Substitutions in an antibody against a DUF2789 domain-containing protein

The target is a DUF2789 domain-containing protein from Pseudomonadota.

Target (residues cited without a prefix): MDTTPHSMETLFAQLGLPNDLPSIERFIATCGHLDNGLPLHEARFWTPAQAAFLRDAVTQDADWAETVDALNTRLHARPRTA

Starting antibody Fv (heavy chain H:, light chain L:, each numbered sequentially): VH: EVQLVQSGAEVKKPGASVKVSCKASGYFPTNDLFYWVRQAPGQGLEWIGEIFVKYGTTNFNEKFKSRATLTVDTSTSTAYLELSSLRSEDTAVYYCARETYYIYWGQGTLVTVSS VL: DIQMTQSPSSLSASVGDRVTITCKASQNVKPVFAWFQQKPGKAPKGLIRSSDGLQSGVPSRFSGSGSGTDFTLTISSLQPEDFATYYCQQLVMLPLTFGQGTKVEIK

In silico complex, binder last:
Amino acid sequence: MDTTPHSMETLFAQLGLPNDLPSIERFIATCGHLDNGLPLHEARFWTPAQAAFLRDAVTQDADWAETVDALNTRLHARPRTA
Amino acid sequence: EVQLVQSGAEVKKPGASVKVSCKASGYFPTNDLFYWVRQAPGQGLEWIGEIFVKYGTTNFNEKFKSRATLTVDTSTSTAYLELSSLRSEDTAVYYCARETYYIYWGQGTLVTVSS
Amino acid sequence: DIQMTQSPSSLSASVGDRVTITCKASQNVKPVFAWFQQKPGKAPKGLIRSSDGLQSGVPSRFSGSGSGTDFTLTISSLQPEDFATYYCQQLVMLPLTFGQGTKVEIK
Repeated sequence: MDTTPHSMETLFAQLGLPNDLPSIERFIATCGHLDNGLPLHEARFWTPAQAAFLRDAVTQDADWAETVDALNTRLHARPRTA
Repeated sequence: EVQLVQSGAEVKKPGASVKVSCKASGYFPTNDLFYWVRQAPGQGLEWIGEIFVKYGTTNFNEKFKSRATLTVDTSTSTAYLELSSLRSEDTAVYYCARETYYIYWGQGTLVTVSS
Repeated sequence: DIQMTQSPSSLSASVGDRVTITCKASQNVKPVFAWFQQKPGKAPKGLIRSSDGLQSGVPSRFSGSGSGTDFTLTISSLQPEDFATYYCQQLVMLPLTFGQGTKVEIK
């Protein structure tokens, strides 16, 4: 049983990305331009494995759903200009 | 278009400090990240460090951490790099870069360190 | 640190040629990877963010592709103003790192 709460840090570790605070903030700063209506898992920068995990997390693992929704919100915060 | 304008060239002695400015056109967005890169003559690019305007937090390449200071002044839309204890190998063009979705570069500031 | 290795280190080409430059990262740098151009004595100029498209004002003859550790910059029909050095950069892990550059010269 995993007793560690799901968090942005553990989500990034699950995605195989650097998960310290500076790295997470850098990722969000560099990637947080998804166009309105584009699903999080359809962003072109994910590997197939990352995309599959994100797609399934909200439907198959309620423990991840809240954290993935938070990432989705942050990555849509500044859609591309024009 | 985003435009970054850097301060002019500097000539310094070993042991001195230099402070390079980087002024952004228009408003200084709080969600932007600014970073600094240098390029020694005939060489590639070397990342020095970054500052997140929103949080005021900084990250540095370990090579520079003890000698570099990054600050921002939101009232003037200006980012600063200060590098202390200069050595001849610090002679380079110093660039600021603004990272949004894209990366925008300043024109560069030549810093020459000679005895 | 993530090592970025470009191939080739230099190439000679004629106007109108299709040019391909590759960049290999020592570990996965998706989602964010960038290409930029630098002419002698000038600041770098951003070209492409990975698969998300061209920076504003960049001609459509430039394109990027790849994922994970292997990335390609393509210039579909080389123009006189494209003779420059091209760099890749990873933006995922600190310290930020750059490829060593690929110099594109007139044949």

All structures here are computed, so every effect on binding is a prediction rather than a measurement.

1. With H:Glu99→Leu and L:Val92→Leu, the mutant comes out far ahead of the starting antibody in the prediction. The start has no dependable pose, whereas now H:Leu99, in CDR-H3, rests against Arg26 and Ala29 of a target helix, and L:Leu92, in CDR-L3, meets the loop residue Pro18. Both leucines plausibly supply useful nonpolar surface, though their contributions cannot be separated. This mutant becomes the baseline.

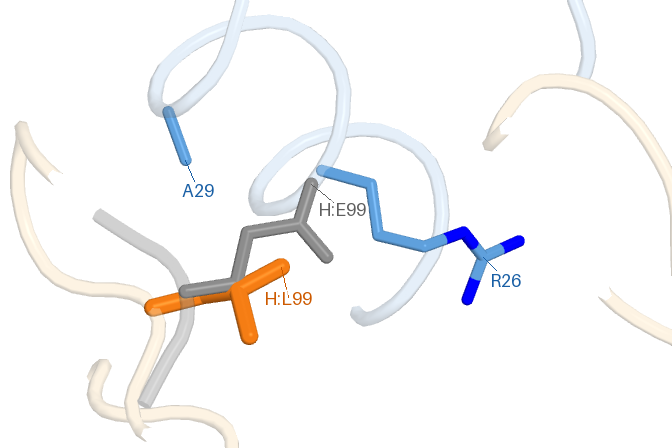
H:Glu99→Leu near Arg26 and Ala29, with the old binder laid onto the new pose; old side chains are gray, new ones orange and target residues blue. In every panel, a dashed line is a polar contact in that particular model; some don't hold up in repeat predictions, and the text doesn't count them.

2. H:Tyr55→Phe and L:Leu91→Asn put the mutant far behind in the prediction. In the baseline, H:Tyr55 of CDR-H2 touches Leu21, while L:Leu91 lies against Arg26 and Thr30 and hydrogen-bonds to Arg26 through its backbone. Polar asparagine may suit that surface poorly, but the mutant has no reliable pose in which to check. The baseline stands.

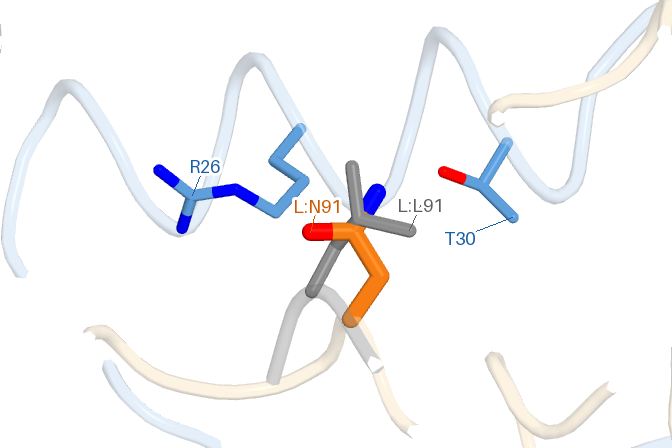
L:Leu91→Asn with target Arg26 and Thr30.

3. Combining H:Tyr101→Gly, L:Asp52→Phe and L:Leu94→Tyr leaves the prediction about level. Glycine gives up the tyrosine's packing with Ile28, His33, Ala77 and Pro79 and its backbone hydrogen bond to His33. In CDR-L2, phenylalanine trades a salt bridge with Arg44 for packing against it. L:Tyr94 both leans on and hydrogen-bonds to Arg26, which leucine only grazed. Gains and losses may cancel, and nothing is carried forward.

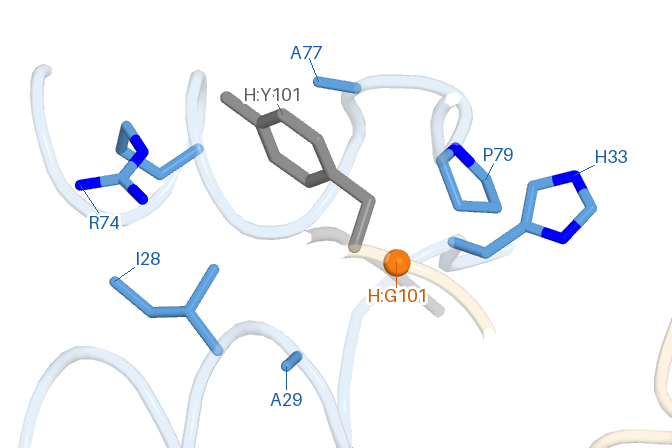
H:Tyr101→Gly with target Ile28, Ala29, His33, Arg74, Ala77 and Pro79.

4. The mutant carrying H:Phe52→Tyr, H:Tyr101→Leu, L:Arg49→Leu and L:Leu94→Asp comes out behind in the prediction. H:Tyr52 gains a hydrogen bond to Glu25, and L:Asp94 a salt bridge with Arg26. However, the framework residue L:Arg49 had hydrogen-bonded to His33 and the backbone of Thr30 and Gly32, which a leucine side chain cannot do. H:Leu101 shifts to Ala29, Gly32 and Arg78, and H:Tyr102 leaves His33 and Pro79. These losses seem to outweigh the gains, and the baseline stays.

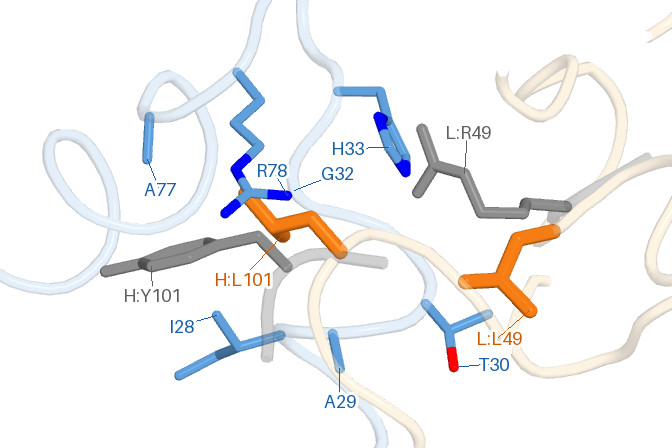
H:Tyr101→Leu and L:Arg49→Leu with target Ile28, Ala29, Thr30, Gly32, His33, Ala77 and Arg78.

5. After H:Leu33→Arg, H:Glu50→Asp and L:Asp52→Asn, the mutant falls far behind in the prediction and is dropped. No trustworthy pose remains. H:Leu33, in CDR-H1, had nestled against Pro22, Glu25 and Arg26, while H:Glu50 and L:Asp52 formed salt bridges with Arg26 and Arg44, respectively. Adding positive charge beside Arg26, shortening its acidic partner and neutralizing the partner of Arg44 could each do harm.

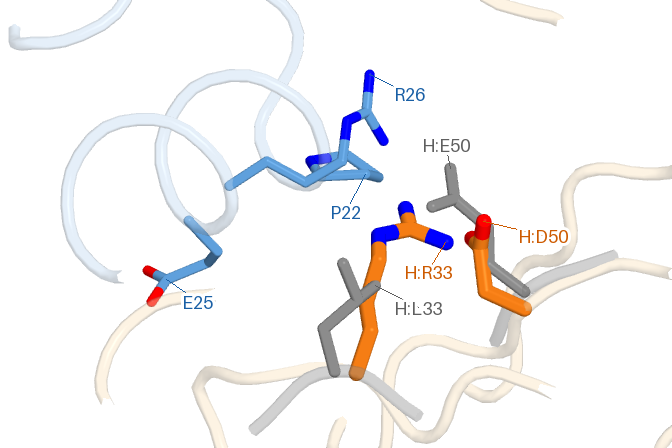
H:Leu33→Arg and H:Glu50→Asp near Pro22, Glu25 and Arg26, with the mutant laid onto the earlier pose.

6. Next come H:Ile103→Asp, L:Pro31→Tyr, L:Leu92→Val and L:Leu96→Tyr, which finish far behind in the prediction. The model again finds no convincing pose. L:Pro31, in CDR-L1, had fitted among Phe27, Cys31 and Phe45, where tyrosine may be too large. The other substitutions alter the leucines touching Pro18 and Arg26 and put a charge where H:Ile103 brushed Ala29 and Thr30. The baseline is unchanged.

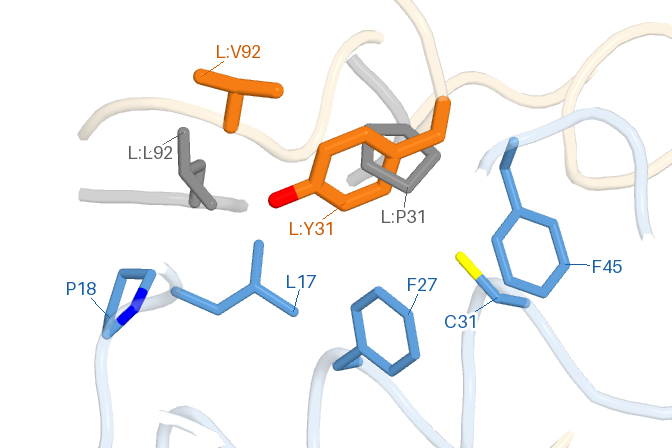
L:Pro31→Tyr and L:Leu92→Val with target Leu17, Pro18, Phe27, Cys31 and Phe45.

7. H:Glu50→Gln, H:Asn59→Thr and L:Arg49→Asn come out far behind in the prediction, so the baseline holds. Neutral glutamine loses the salt bridge with Arg26, and H:Thr59 loses a faint contact with Pro22. L:Asn49 only skims Thr30, apparently too short to reproduce arginine's hydrogen bonds at the end of the helix. New backbone bonds from H:Tyr101 to Ala29 and L:Leu92 to Arg26 do not appear to compensate.

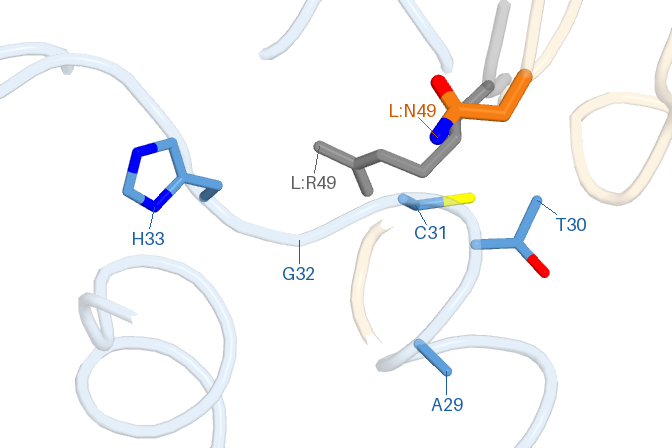
L:Arg49→Asn with target Ala29, Thr30, Cys31, Gly32 and His33.

8. Pairing H:Tyr101→Gly and L:Leu94→Tyr with L:Lys30→Asn moves the mutant ahead in the prediction. Glycine again sheds most of the tyrosine's contacts, and L:Tyr94 again engages Arg26. L:Asn30 hydrogen-bonds to the backbone of Phe45, where lysine had no stable contact. That bond may explain the difference from mutant 3, although that mutant also changed L:Asp52. All three substitutions enter the baseline.

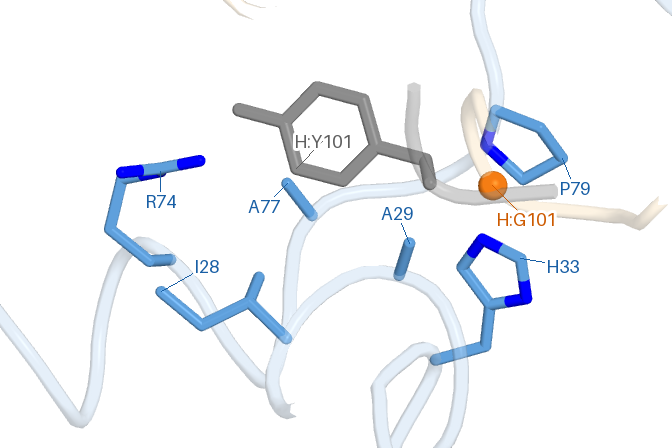
H:Tyr101→Gly with target Ile28, Ala29, His33, Arg74, Ala77 and Pro79.

9. With H:Tyr102→Trp, L:Asn30→Phe, L:Leu91→Ile and L:Leu92→Phe, the prediction places the mutant behind. Tryptophan only brushes His33, whereas tyrosine lay against both His33 and Pro79. L:Phe30 touches Phe45 but loses the hydrogen bond. L:Ile91 moves its packing from Arg26 to Thr30, and L:Phe92 keeps Pro18 while adding a backbone bond to Arg26. Extra aromatic bulk seems a poor exchange for the earlier fit, and none is kept.

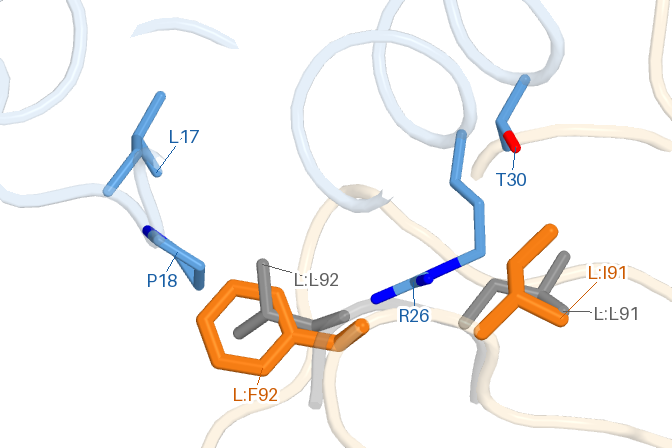
L:Leu92→Phe and L:Leu91→Ile with target Leu17, Pro18, Arg26 and Thr30.

10. H:Gly101→Ile plus L:Val32→Asp lands far behind in the prediction and is discarded. Isoleucine gains packing with His33. Aspartate, however, loses valine's fit against Phe27 and Thr30 and makes only glancing contacts, with no salt bridge to nearby Arg26. L:Ser50 also parts from Cys31. A charge on this largely nonpolar patch is a likely cost, though the isoleucine could contribute.

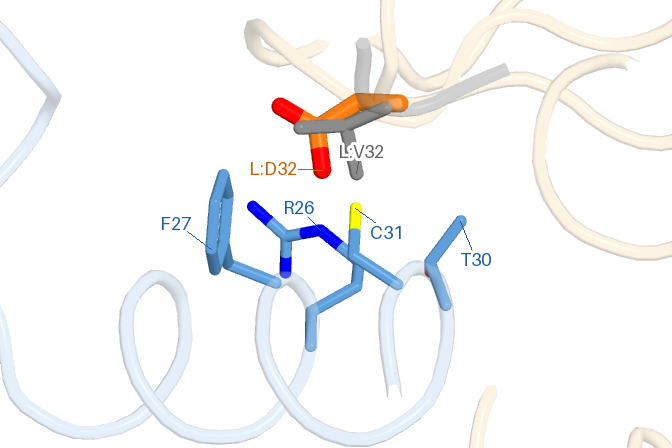
L:Val32→Asp with target Arg26, Phe27, Thr30 and Cys31.

11. Substituting H:Leu33→Phe and H:Tyr102→Arg sends the mutant far behind in the prediction. H:Phe33 touches the same Pro22, Glu25 and Arg26 as leucine did, but H:Phe52 loses Pro22, perhaps through crowding. H:Arg102 finds no lasting partner, giving up the contacts with His33 and Pro79 that a flat aromatic ring seems suited to make. The baseline remains.

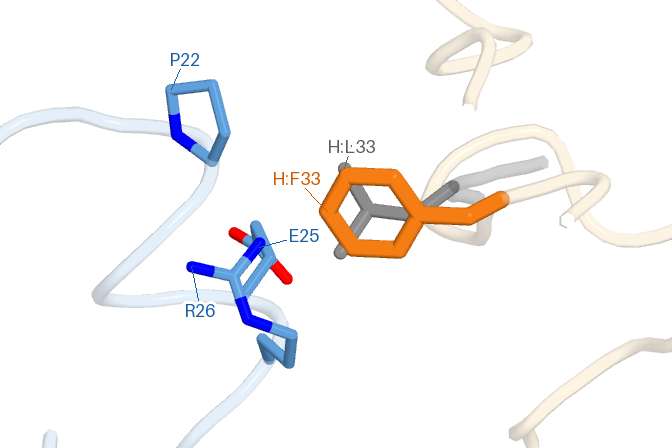
H:Leu33→Phe with target Pro22, Glu25 and Arg26.

12. The set H:Tyr27→Trp, H:Phe52→Leu, H:Tyr55→Arg and L:Ser50→Asp comes out behind in the prediction. L:Asp50 gains salt bridges with Arg44 and Arg80 and a hydrogen bond to His33, while H:Leu52 and H:Arg55 stay on the helix. But H:Trp27 loses tyrosine's hydrogen bond and packing with Arg80, and the bonds from L:Arg49 to Gly32 and L:Tyr94 to Arg26 disappear. New salt bridges thus do not guarantee a better mutant, and the baseline is retained.

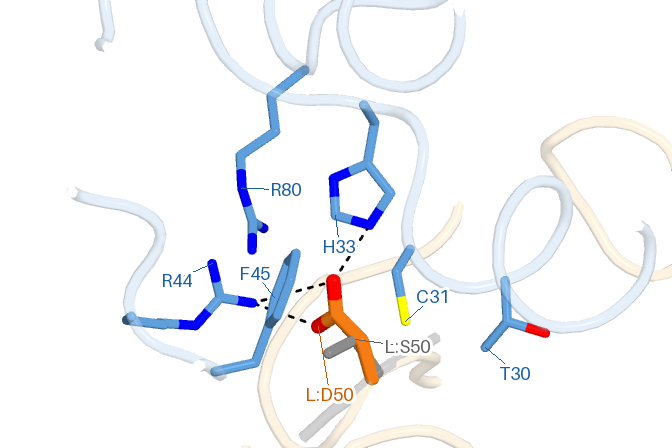
L:Ser50→Asp with target Thr30, Cys31, His33, Arg44, Phe45 and Arg80.

13. Together, H:Phe28→Ala, H:Pro29→Phe, H:Thr100→Asn and L:Asp52→Phe come out ahead in the prediction. The pose shifts. H:Ala28 forms a backbone-to-backbone hydrogen bond with Arg80 and H:Asn100 meets Pro79, where neither predecessor had a steady contact. H:Phe29, like the proline, makes none. L:Phe52 swaps the salt bridge for packing with Arg44 and Phe45, and H:Leu33 slides from Pro22 and Glu25 toward Ala29. The gain may reflect this overall reseating, and all four substitutions join the baseline.

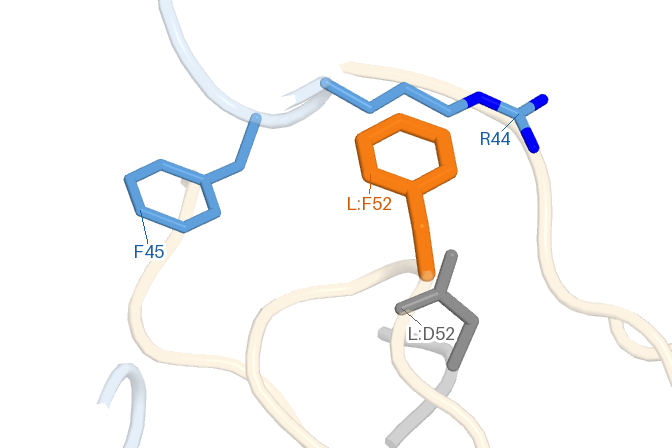
L:Asp52→Phe with target Arg44 and Phe45.

14. H:Ala28→Phe, H:Asn59→Ser, H:Gly101→Ser and L:Leu96→Met leave the mutant far behind in the prediction. Restoring phenylalanine coincides with loss of the Arg80 backbone bond, suggesting that a small residue lets the loops approach. H:Ser101 bonds through its backbone to His33, replacing glycine's backbone bond with Ala29. H:Ser59 loses a slight touch on Pro22, while L:Met96 preserves contact with Arg26. The baseline carries on.

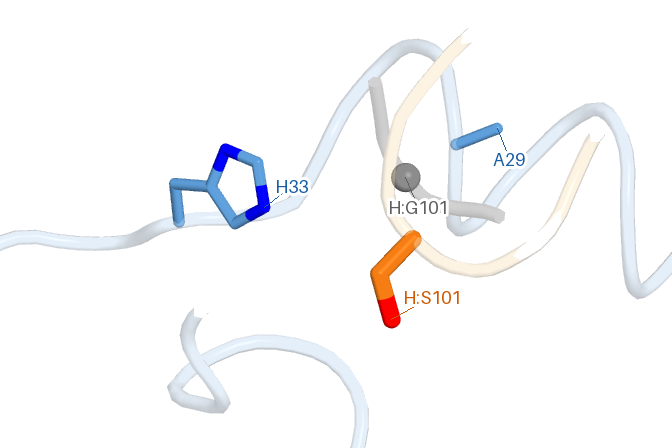
H:Gly101→Ser near Ala29 and His33, with the old binder laid onto the new pose.

15. For H:Tyr55→Gln, H:Leu99→Phe, L:Phe33→Leu and L:Arg49→Gly, the result is far behind in the prediction. The pose moves, and H:Gln55 keeps Leu21 but loses tyrosine's packing and hydrogen bond with Glu25. H:Phe99 adds contact with Arg26, and L:Leu33 grazes Thr30 as before. Glycine removes the bonds from L:Arg49 to the Gly32 and His33 backbone, again suggesting that this arginine is an anchor. Nothing is adopted.

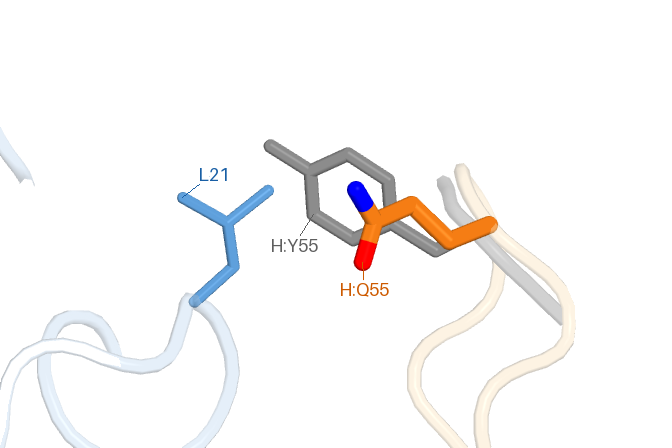
H:Tyr55→Gln near Leu21, with the old binder laid onto the new pose.

16. The mutant with H:Leu33→Phe, L:Asn30→Lys, L:Phe33→Lys and L:Phe52→Tyr ends up far behind in the prediction. H:Phe33 reaches Pro22 and Glu25 but leaves Ala29, while H:Phe52 loses Pro22 and Arg26 and H:Tyr55 loses its Glu25 bond, again hinting at crowding. L:Lys30 touches Phe45 without asparagine's hydrogen bond, L:Lys33 loses a weak contact with Thr30, and L:Tyr52 keeps the contacts phenylalanine had. The baseline stays.

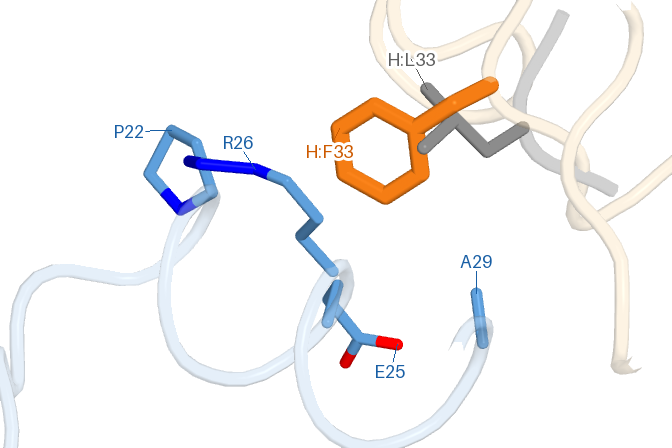
H:Leu33→Phe with target Pro22, Glu25, Arg26 and Ala29.

The best design is mutant 13, which also carries the substitutions of mutants 1 and 8. It has a confidently modeled interface and comes out far ahead of the start in the prediction.

Final sequence: VH: EVQLVQSGAEVKKPGASVKVSCKASGYAFTNDLFYWVRQAPGQGLEWIGEIFVKYGTTNFNEKFKSRATLTVDTSTSTAYLELSSLRSEDTAVYYCARLNGYIYWGQGTLVTVSS VL: DIQMTQSPSSLSASVGDRVTITCKASQNVNPVFAWFQQKPGKAPKGLIRSSFGLQSGVPSRFSGSGSGTDFTLTISSLQPEDFATYYCQQLLMYPLTFGQGTKVEIK

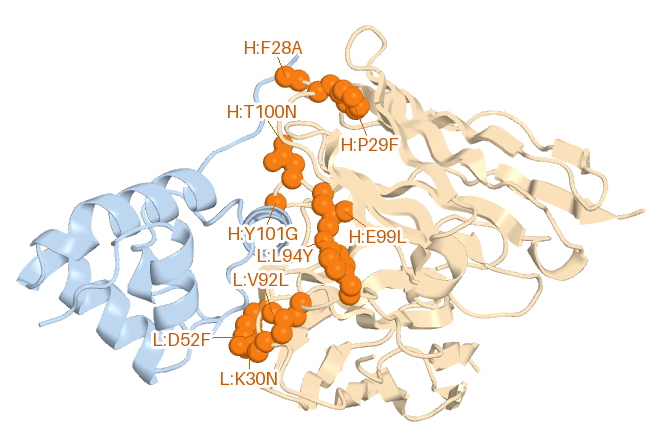
The final complex, with the target pale blue, the binder pale orange and side chains that differ from the start as orange spheres.

Because substitutions always came in groups, the preferences at single positions are inferences. The predictions favor a binder that surrounds the helix from Leu21 to Cys31, especially Arg26. That arginine pairs with an acid at H:50, with glutamate preferred, hydrogen-bonds to L:Tyr94, and is enclosed by H:Phe52 and leucines at H:33, L:91 and L:96. Nearby, H:Tyr55 covers Leu21 and bonds to Glu25, H:Leu99 covers Ala29, and L:Leu92 covers Pro18. The patch around Phe27 suits compact nonpolar residues such as L:Pro31 and L:Val32.

In the target's loops, the predictions favor bonds to the backbone: L:Arg49 to Gly32 and His33, L:Asn30 to Phe45, and a small H:Ala28 to Arg80. Aromatic rings suit L:52 beside Arg44 and Phe45, H:102 beside His33, and H:27 beside Pro79 and Thr81, while glycine at H:101 accompanies a backbone bond to Ala29. They disfavor replacing H:Glu50 or L:Arg49, enlarging H:Leu33 or L:Pro31, putting charge against Phe27, and adding salt bridges at the expense of established hydrogen bonds and packing.